The target is a transcription regulator PadR N-terminal domain-containing protein from Bacillota.

Target sequence, possibly a single domain of the protein: MNSTQMLKGILEGCLLAVISEEEVYGYEMTQKLELYGFNMVSEGSIYPLLIRMKKEGLVTTTTKSSESGPKRKYYSLTDKGKEQLESFIGIWKDISTSVNKLLEGK

Starting nanobody, numbered sequentially along its chain: QWQLVESGGGLVQAGGSLRLSCTASGFTVSDAMNGWYRQTAGNEREWVAFIYDDGVIYYADSVKGRFTISRDNAKNTVYLQMNSLKPEDTAVYYCAAFSIAQMRSSWGQGTPVTVSS

Co-folded model of the target and the binder:
């Protein structure tokens, strides 16, 4: 298993989870991820993943602006995105339980 | 240290072409996701084209059919060929590189492109 592929899949799953909580734009996503301990994630580093996720039909975007602020692209999950998130949660729960059991005695 | 250096920007008349280059040092472009962004005054940067580490390419709708992103691994360089340029393509163009495996990103300093009518 390529470590890059594993990290990409994990980060995409985490982005789906963040987006599922509320409609968010890119900077808000990085701030939320940082609070959960993803301290090396920047707005620039997640944008390639968001572009791909939109092209794959997992997320949709709405552009909003305030009277004095810049326009921002907000993300929300499609039905396919919600299904992908539920799949990720299930897979992660199973894998993490097994890995933790194995590593417990080390 | 990761560095990206853009070149190829300038002034061009509408309908013309420019080729932007982005040369990387400190990493291999084929091991990263590479992209071009642009920014006009008072607006956020917007993505233009991306080439992923698996070779998949996406374009923004506003440039599809006119712009082509490519990579030359021997020169460690990413290109943006811009054809049929329009005044609305006027912006500062930035190249960027992203690595999930190293959780790193790098941006160039930007190269201005002006398209006159």

All structures and binding effects here are computed predictions, and none of the binders has been made or tested.

## Design 1: M33V

Problem: What does M33V, in the binder's CDR1, do to the starting design?

Solution: Predicted affinity is higher, and the change is kept. Methionine lies against target P48 and L49, while valine touches only P48. Contacts alone do not explain the gain, but a short, branched side chain may give up less freedom on binding.

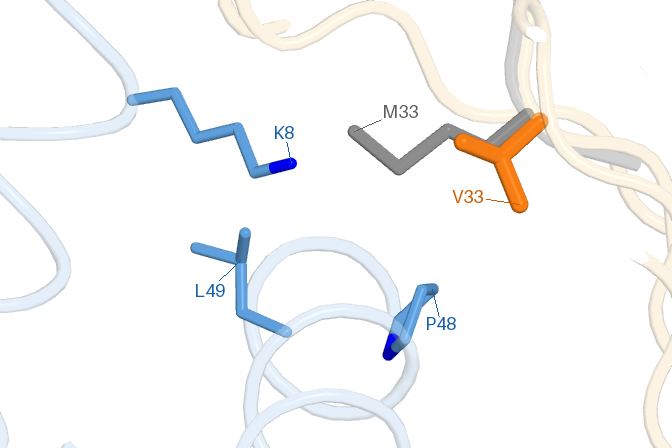
M33V beside target K8, P48 and L49, with the old side chain gray, the new one orange and target residues blue. Dashes in these pictures mark polar contacts in a single prediction; some don't hold up in repeat predictions, and the text doesn't count them.

## Design 2: A101S

Problem: How does A101S in CDR3 compare with the best design so far?

Solution: Predicted affinity is about the same, so alanine stays. It rests on target T4, whereas the more polar serine only grazes target T4 and L7. Binder I100 picks up contact with T4, perhaps compensating.

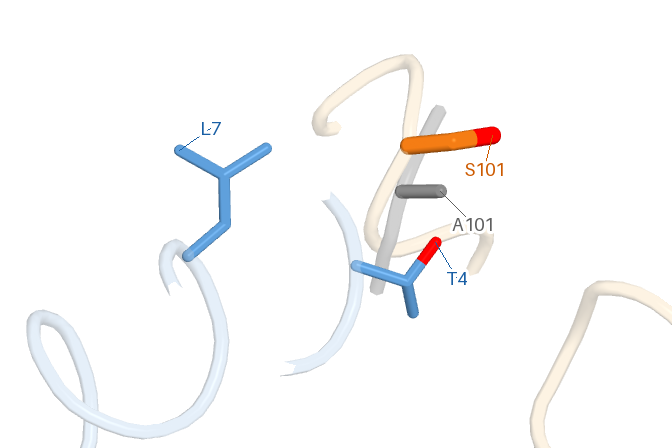
A101S with target T4 and L7.

## Design 3: F50M

Problem: F50M replaces a CDR2 ring with a flexible chain. What follows?

Solution: The change is expected neither to help nor to hurt, and F50 stays. Methionine retains the ring's contacts with target P48 and I51 but misses Y47. Other contacts are traded: binder W47 reaches target K55, for example, while binder Y37 leaves target Y47. Another sizeable nonpolar side chain seems an adequate substitute.

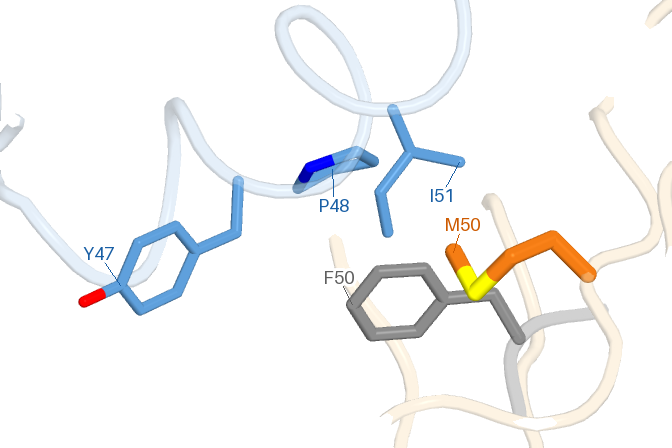
F50M with target Y47, P48 and I51.

## Design 4: A101P

Problem: What is the effect of A101P in CDR3?

Solution: It is predicted to destabilize the complex and is dropped. Proline touches target T4 just as alanine does, so the contacts offer no explanation. Its ring restricts the backbone and removes the amide hydrogen, which may suit this loop poorly.

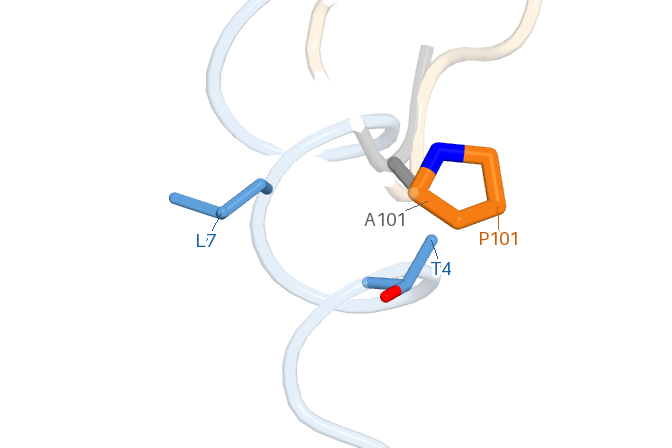
A101P near target T4 and L7.

## Design 5: Y52L

Problem: How does the binder fare with Y52L in CDR2?

Solution: It is expected to be a much weaker binder, so Y52 stays. Tyrosine lies against target P48 and R52 and hydrogen-bonds to the P48 backbone. With leucine, the binder cannot be placed reliably. A branched aliphatic group may be a poor replacement for a flat ring against proline and arginine.

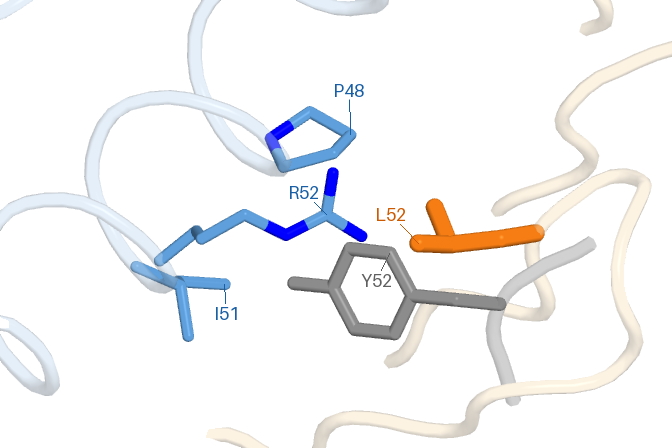
Y52L with target P48, I51 and R52.

## Design 6: F50R

Problem: F50R puts a positive charge into CDR2. What happens?

Solution: Predicted affinity is far lower, and the change is discarded. Phenylalanine covers target Y47, P48 and I51, while the arginine design has no dependable bound structure. The likely cost is burying a charge against a largely nonpolar patch, which methionine avoids.

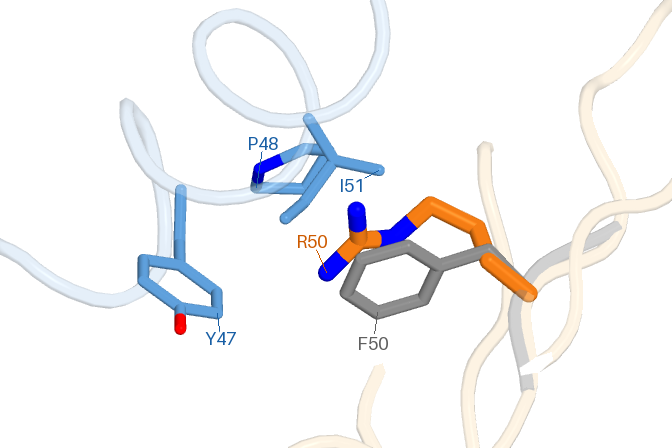
F50R laid onto the earlier design's pose, with target Y47, P48 and I51.

## Design 7: D54W

Problem: What does D54W, also in CDR2, do?

Solution: It is expected to hurt greatly, so D54 remains. Aspartate forms a salt bridge with target R52, and no convincing arrangement of the complex emerges with tryptophan. Lost charge pairing is a plausible cause, though added bulk could contribute.

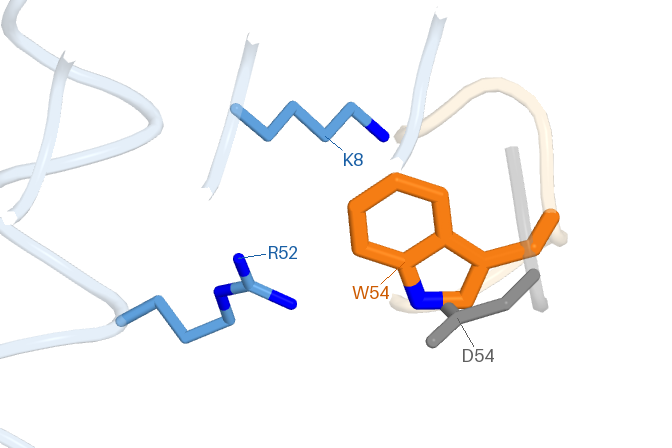
D54W near target K8 and R52.

## Design 8: F98T

Problem: F98T exchanges a CDR3 ring for a small polar side chain. What is the result?

Solution: The change is predicted to stabilize the complex and joins M33V in the best design so far. Phenylalanine touches target S45, whereas threonine meets both S45 and P48. Binder V56 also reaches target R52, while binder I100 leaves target L7. The smaller side chain may let the loop sit closer to the target helix.

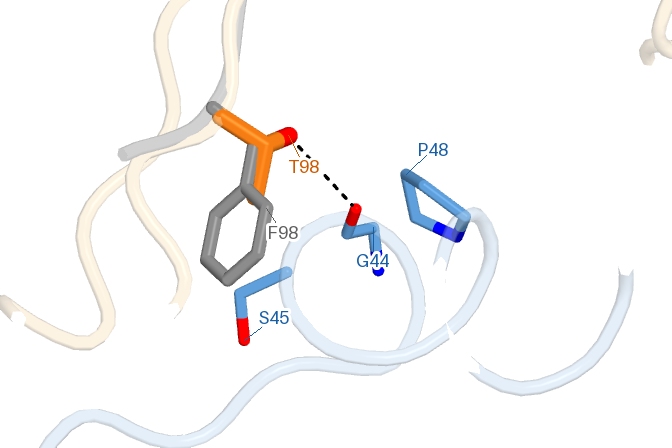
F98T with target G44, S45 and P48.

## Design 9: I100L

Problem: Does I100L in CDR3 alter predicted binding?

Solution: Predicted affinity is essentially unchanged, and I100 stays. Both isomers lie against target K8 and L49, so moving the branch point seems to present much the same nonpolar surface in this setting.

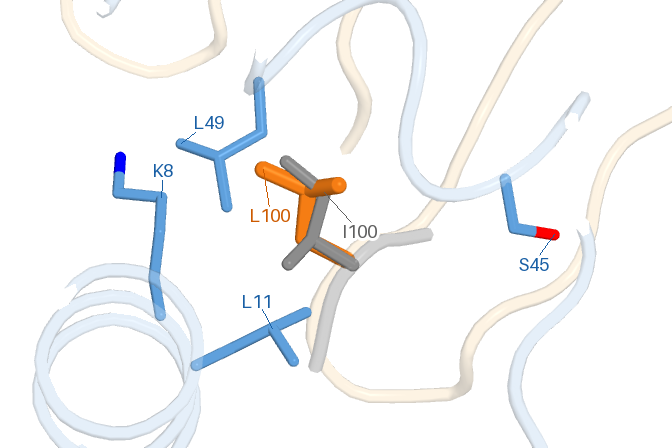
I100L with target K8, L11, S45 and L49.

## Design 10: S105T

Problem: S105T adds a methyl group in CDR3. How does the design compare?

Solution: It is expected to bind about equally well, so S105 is retained. Serine only brushes target G44 and S45, while threonine hydrogen-bonds to S45 and the G44 backbone. Such bonds may do little more than replace those made with water.

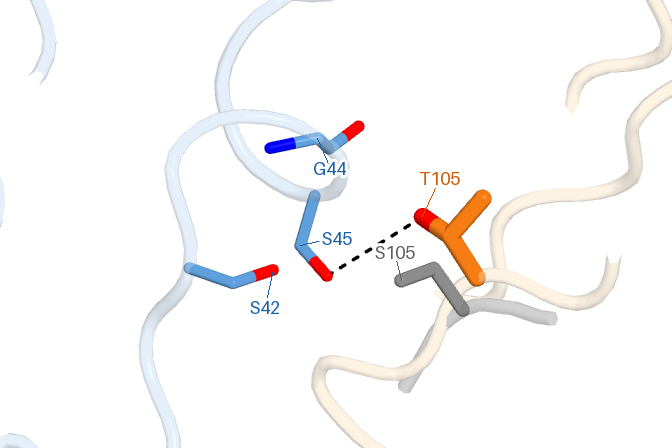
S105T near target S42, G44 and S45.

## Design 11: Y52F and A101S

Problem: What do Y52F in CDR2 and A101S in CDR3 do together?

Solution: The design is expected to be a stronger binder, and both changes are carried forward. Phenylalanine loses tyrosine's hydrogen bond to the target P48 backbone but still lies against target P48 and R52. Serine only skims target T4, where alanine rests on T4 and L7.

Elsewhere, binder Y58 gains hydrogen bonds to target R52 and E56, and the backbone of binder Y59 bonds to target K55, while binder V56 leaves R52. A101S alone is neutral in an earlier setting, which points toward Y52F, but this design cannot separate them.

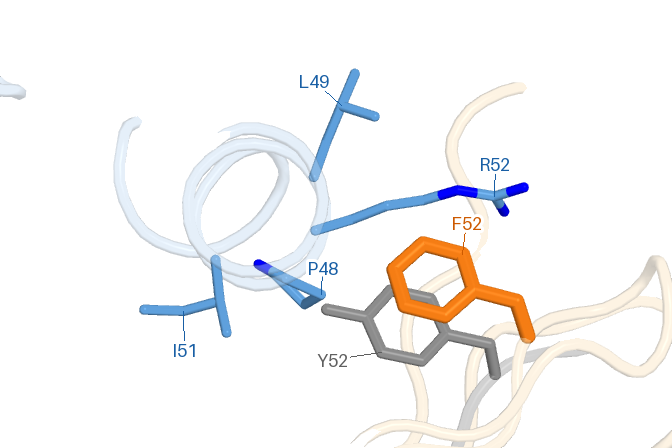
Y52F with target P48, L49, I51 and R52.

## Design 12: F52W

Problem: F52W enlarges the CDR2 ring. What is the effect?

Solution: Predicted affinity is far lower, and F52 stays. Tryptophan keeps the contacts with target P48 and R52 and adds K8 and L49, but binder F50 loses target Y47. The larger ring may crowd the site and disturb its neighbors, despite touching more of the target.

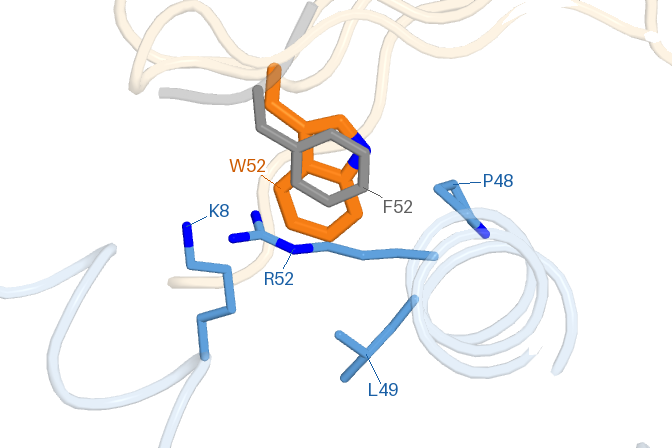
F52W with target K8, P48, L49 and R52.

## Design 13: F52H and M103E

Problem: How does the binder respond to F52H in CDR2 combined with M103E in CDR3?

Solution: The pair is predicted to destabilize the complex severely, and neither is kept. Binder F52 rests on target P48 and R52, and binder M103 on target V41, S45 and I46. After the changes, no trustworthy placement is found. Both make a nonpolar contact residue more polar, so either or both could be responsible.

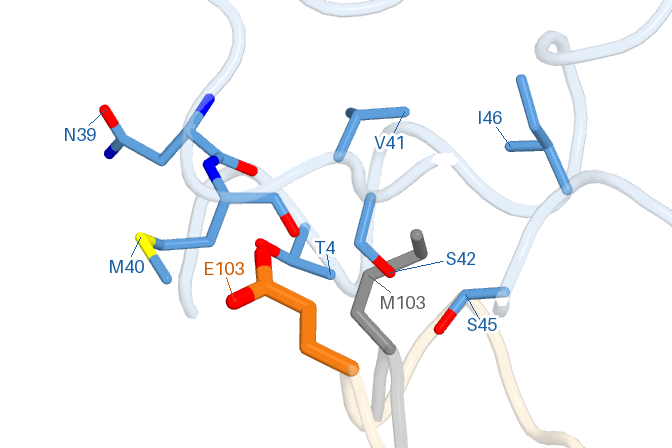
M103E, with the variant laid onto the earlier design's pose, near target residues including V41, S45 and I46.

## Design 14: F52Y

Problem: F52Y restores the original CDR2 tyrosine while binder S101 stays. What happens?

Solution: This is expected to hurt, so phenylalanine is retained. Both rings contact target P48 and R52. The hydrogen bond to the P48 backbone returns, as does binder V56's contact with R52, but the hydrogen bonds of binder Y58 and Y59 disappear.

This isolates position 52 and supports crediting Y52F in design 11. The hydroxyl may hold CDR2 in a position that costs better interactions nearby.

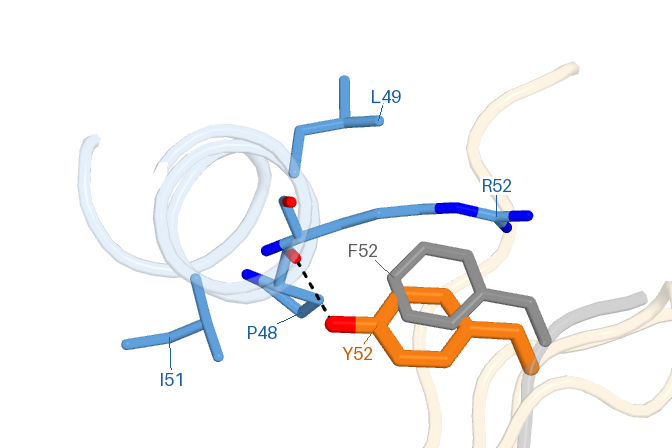
F52Y with target P48, L49, I51 and R52.

## Design 15: D54Q

Problem: D54Q replaces a CDR2 acid with a neutral amide. How does it fare?

Solution: The result is expected to be a far weaker binder, and D54 stays. The salt bridge to target R52 vanishes, and glutamine finds no lasting partner. Binder Y58 also loses its hydrogen bond to R52, and binder M103 its contact with target S45. Together with D54W, this suggests that the negative charge matters, perhaps partly by positioning R52 for Y58.

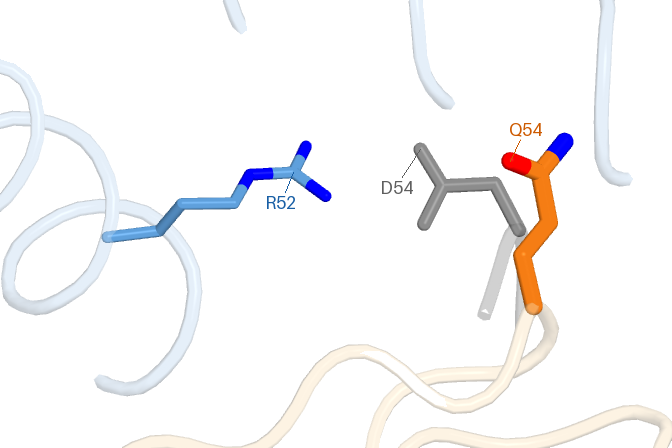
D54Q beside target R52.

## Design 16: I100L

Problem: What does I100L in CDR3 do now that the binder carries F52 and S101?

Solution: Predicted affinity is higher, and L100 is kept. Here isoleucine touches only target K8, while leucine also reaches L49. Binder S101 gains contact with target Q5, although binder M103 leaves target S45. In design 9 isoleucine already reaches L49, which may explain why the same change is neutral there.

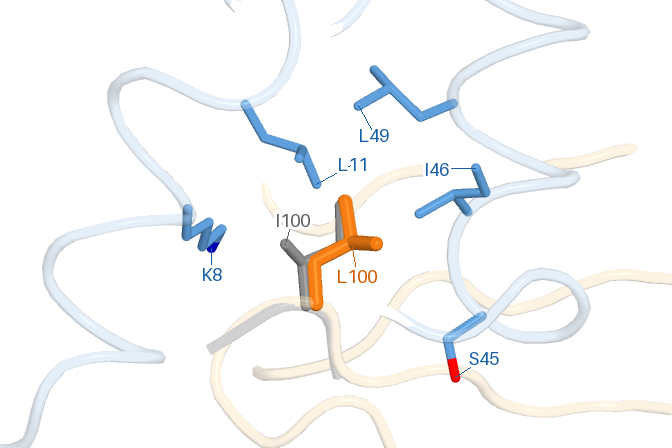
I100L with target K8, L11, S45, I46 and L49.

## Design 17: T98F

Problem: T98F brings back the original CDR3 phenylalanine. What follows?

Solution: It is predicted to destabilize the complex greatly, so T98 remains. Threonine sits against target S45 and P48, whereas the phenylalanine design has no reliable binding geometry. As in design 8, a small side chain seems to fit better, and the intervening changes may leave even less room for a ring.

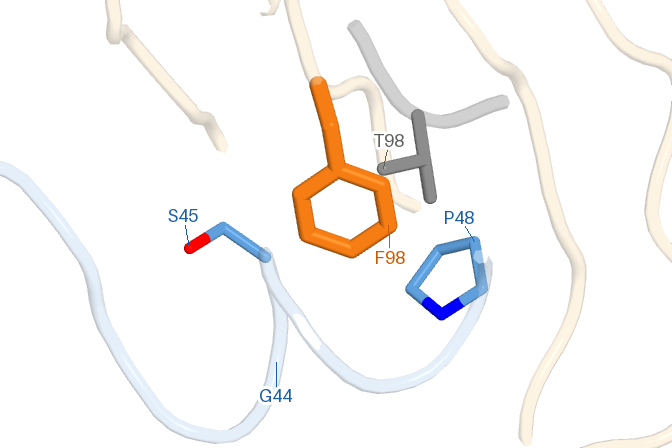
T98F with target G44, S45 and P48.

## Design 18: F52A

Problem: F52A shortens the CDR2 side chain to a methyl group. What is the result?

Solution: Predicted affinity is much lower, and the change is dropped. Phenylalanine spans target P48, L49 and R52, while alanine scarcely reaches P48. The binder shifts, bringing its S101 onto target T4 and its M103 onto target M40. Binder D54 and Y58 lose their bonds to target R52, and binder W47 leaves target K55. The ring appears to set the position of the surrounding interface.

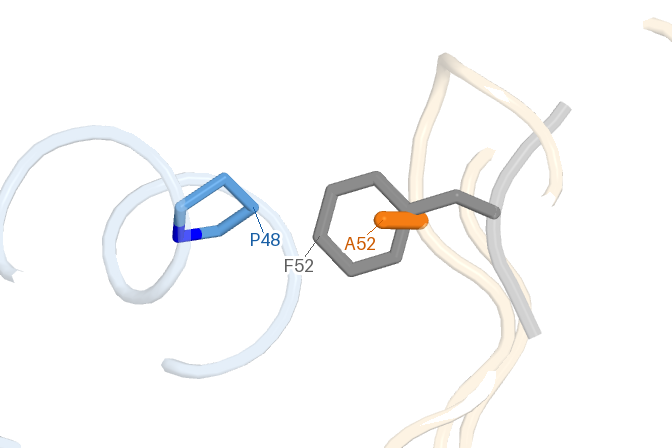
F52A beside target P48, with the old binder laid onto the new pose.

## The best design and what the target favors

The best design overall is design 16, carrying M33V, Y52F, F98T, I100L and A101S. Its predicted affinity is far higher than the starting design's, with moderate confidence in the modelled interface.

Final sequence: QWQLVESGGGLVQAGGSLRLSCTASGFTVSDAVNGWYRQTAGNEREWVAFIFDDGVIYYADSVKGRFTISRDNAKNTVYLQMNSLKPEDTAVYYCAATSLSQMRSSWGQGTPVTVSS

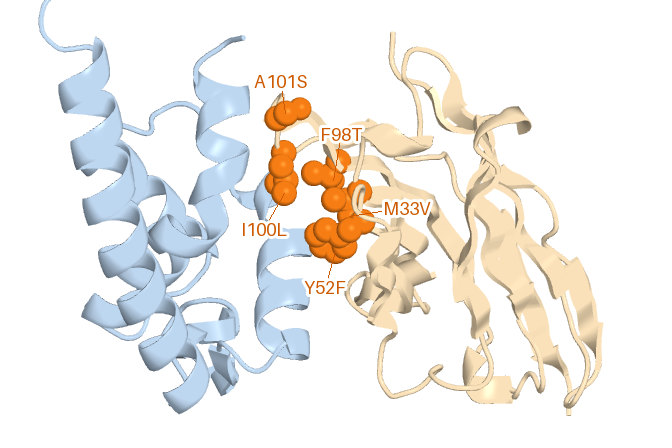
The whole final complex, with the target pale blue, the binder pale orange and side chains that differ from the start as orange spheres.

The predictions favor a nonpolar cover over target Y47, P48, L49 and I51. At binder position 52, phenylalanine does best and tyrosine next, while leucine, alanine and tryptophan do far worse. Binder position 50 accepts phenylalanine or methionine, with framework Y37 and W47 extending the cover. Beside target P48, compact binder residues V33 and T98 are preferred to their larger predecessors. Binder L100 meets target K8 and L49, though its advantage depends on the surrounding sequence.

Around this center, the predictions favor aspartate at binder position 54, paired with target R52, and an arrangement that lets binder Y58 and Y59 hydrogen-bond to the target's R52, K55 and E56 region. Binder D53 and D61 also form salt bridges with target K8 and K55, respectively, but neither is varied here.

They disfavor arginine at binder position 50, loss of the acid at 54, a bulky ring at 98 and proline at 101. An added contact or hydrogen bond does not by itself raise predicted affinity, so the side chains to prefer are those that fit their site while preserving their neighbors' interactions.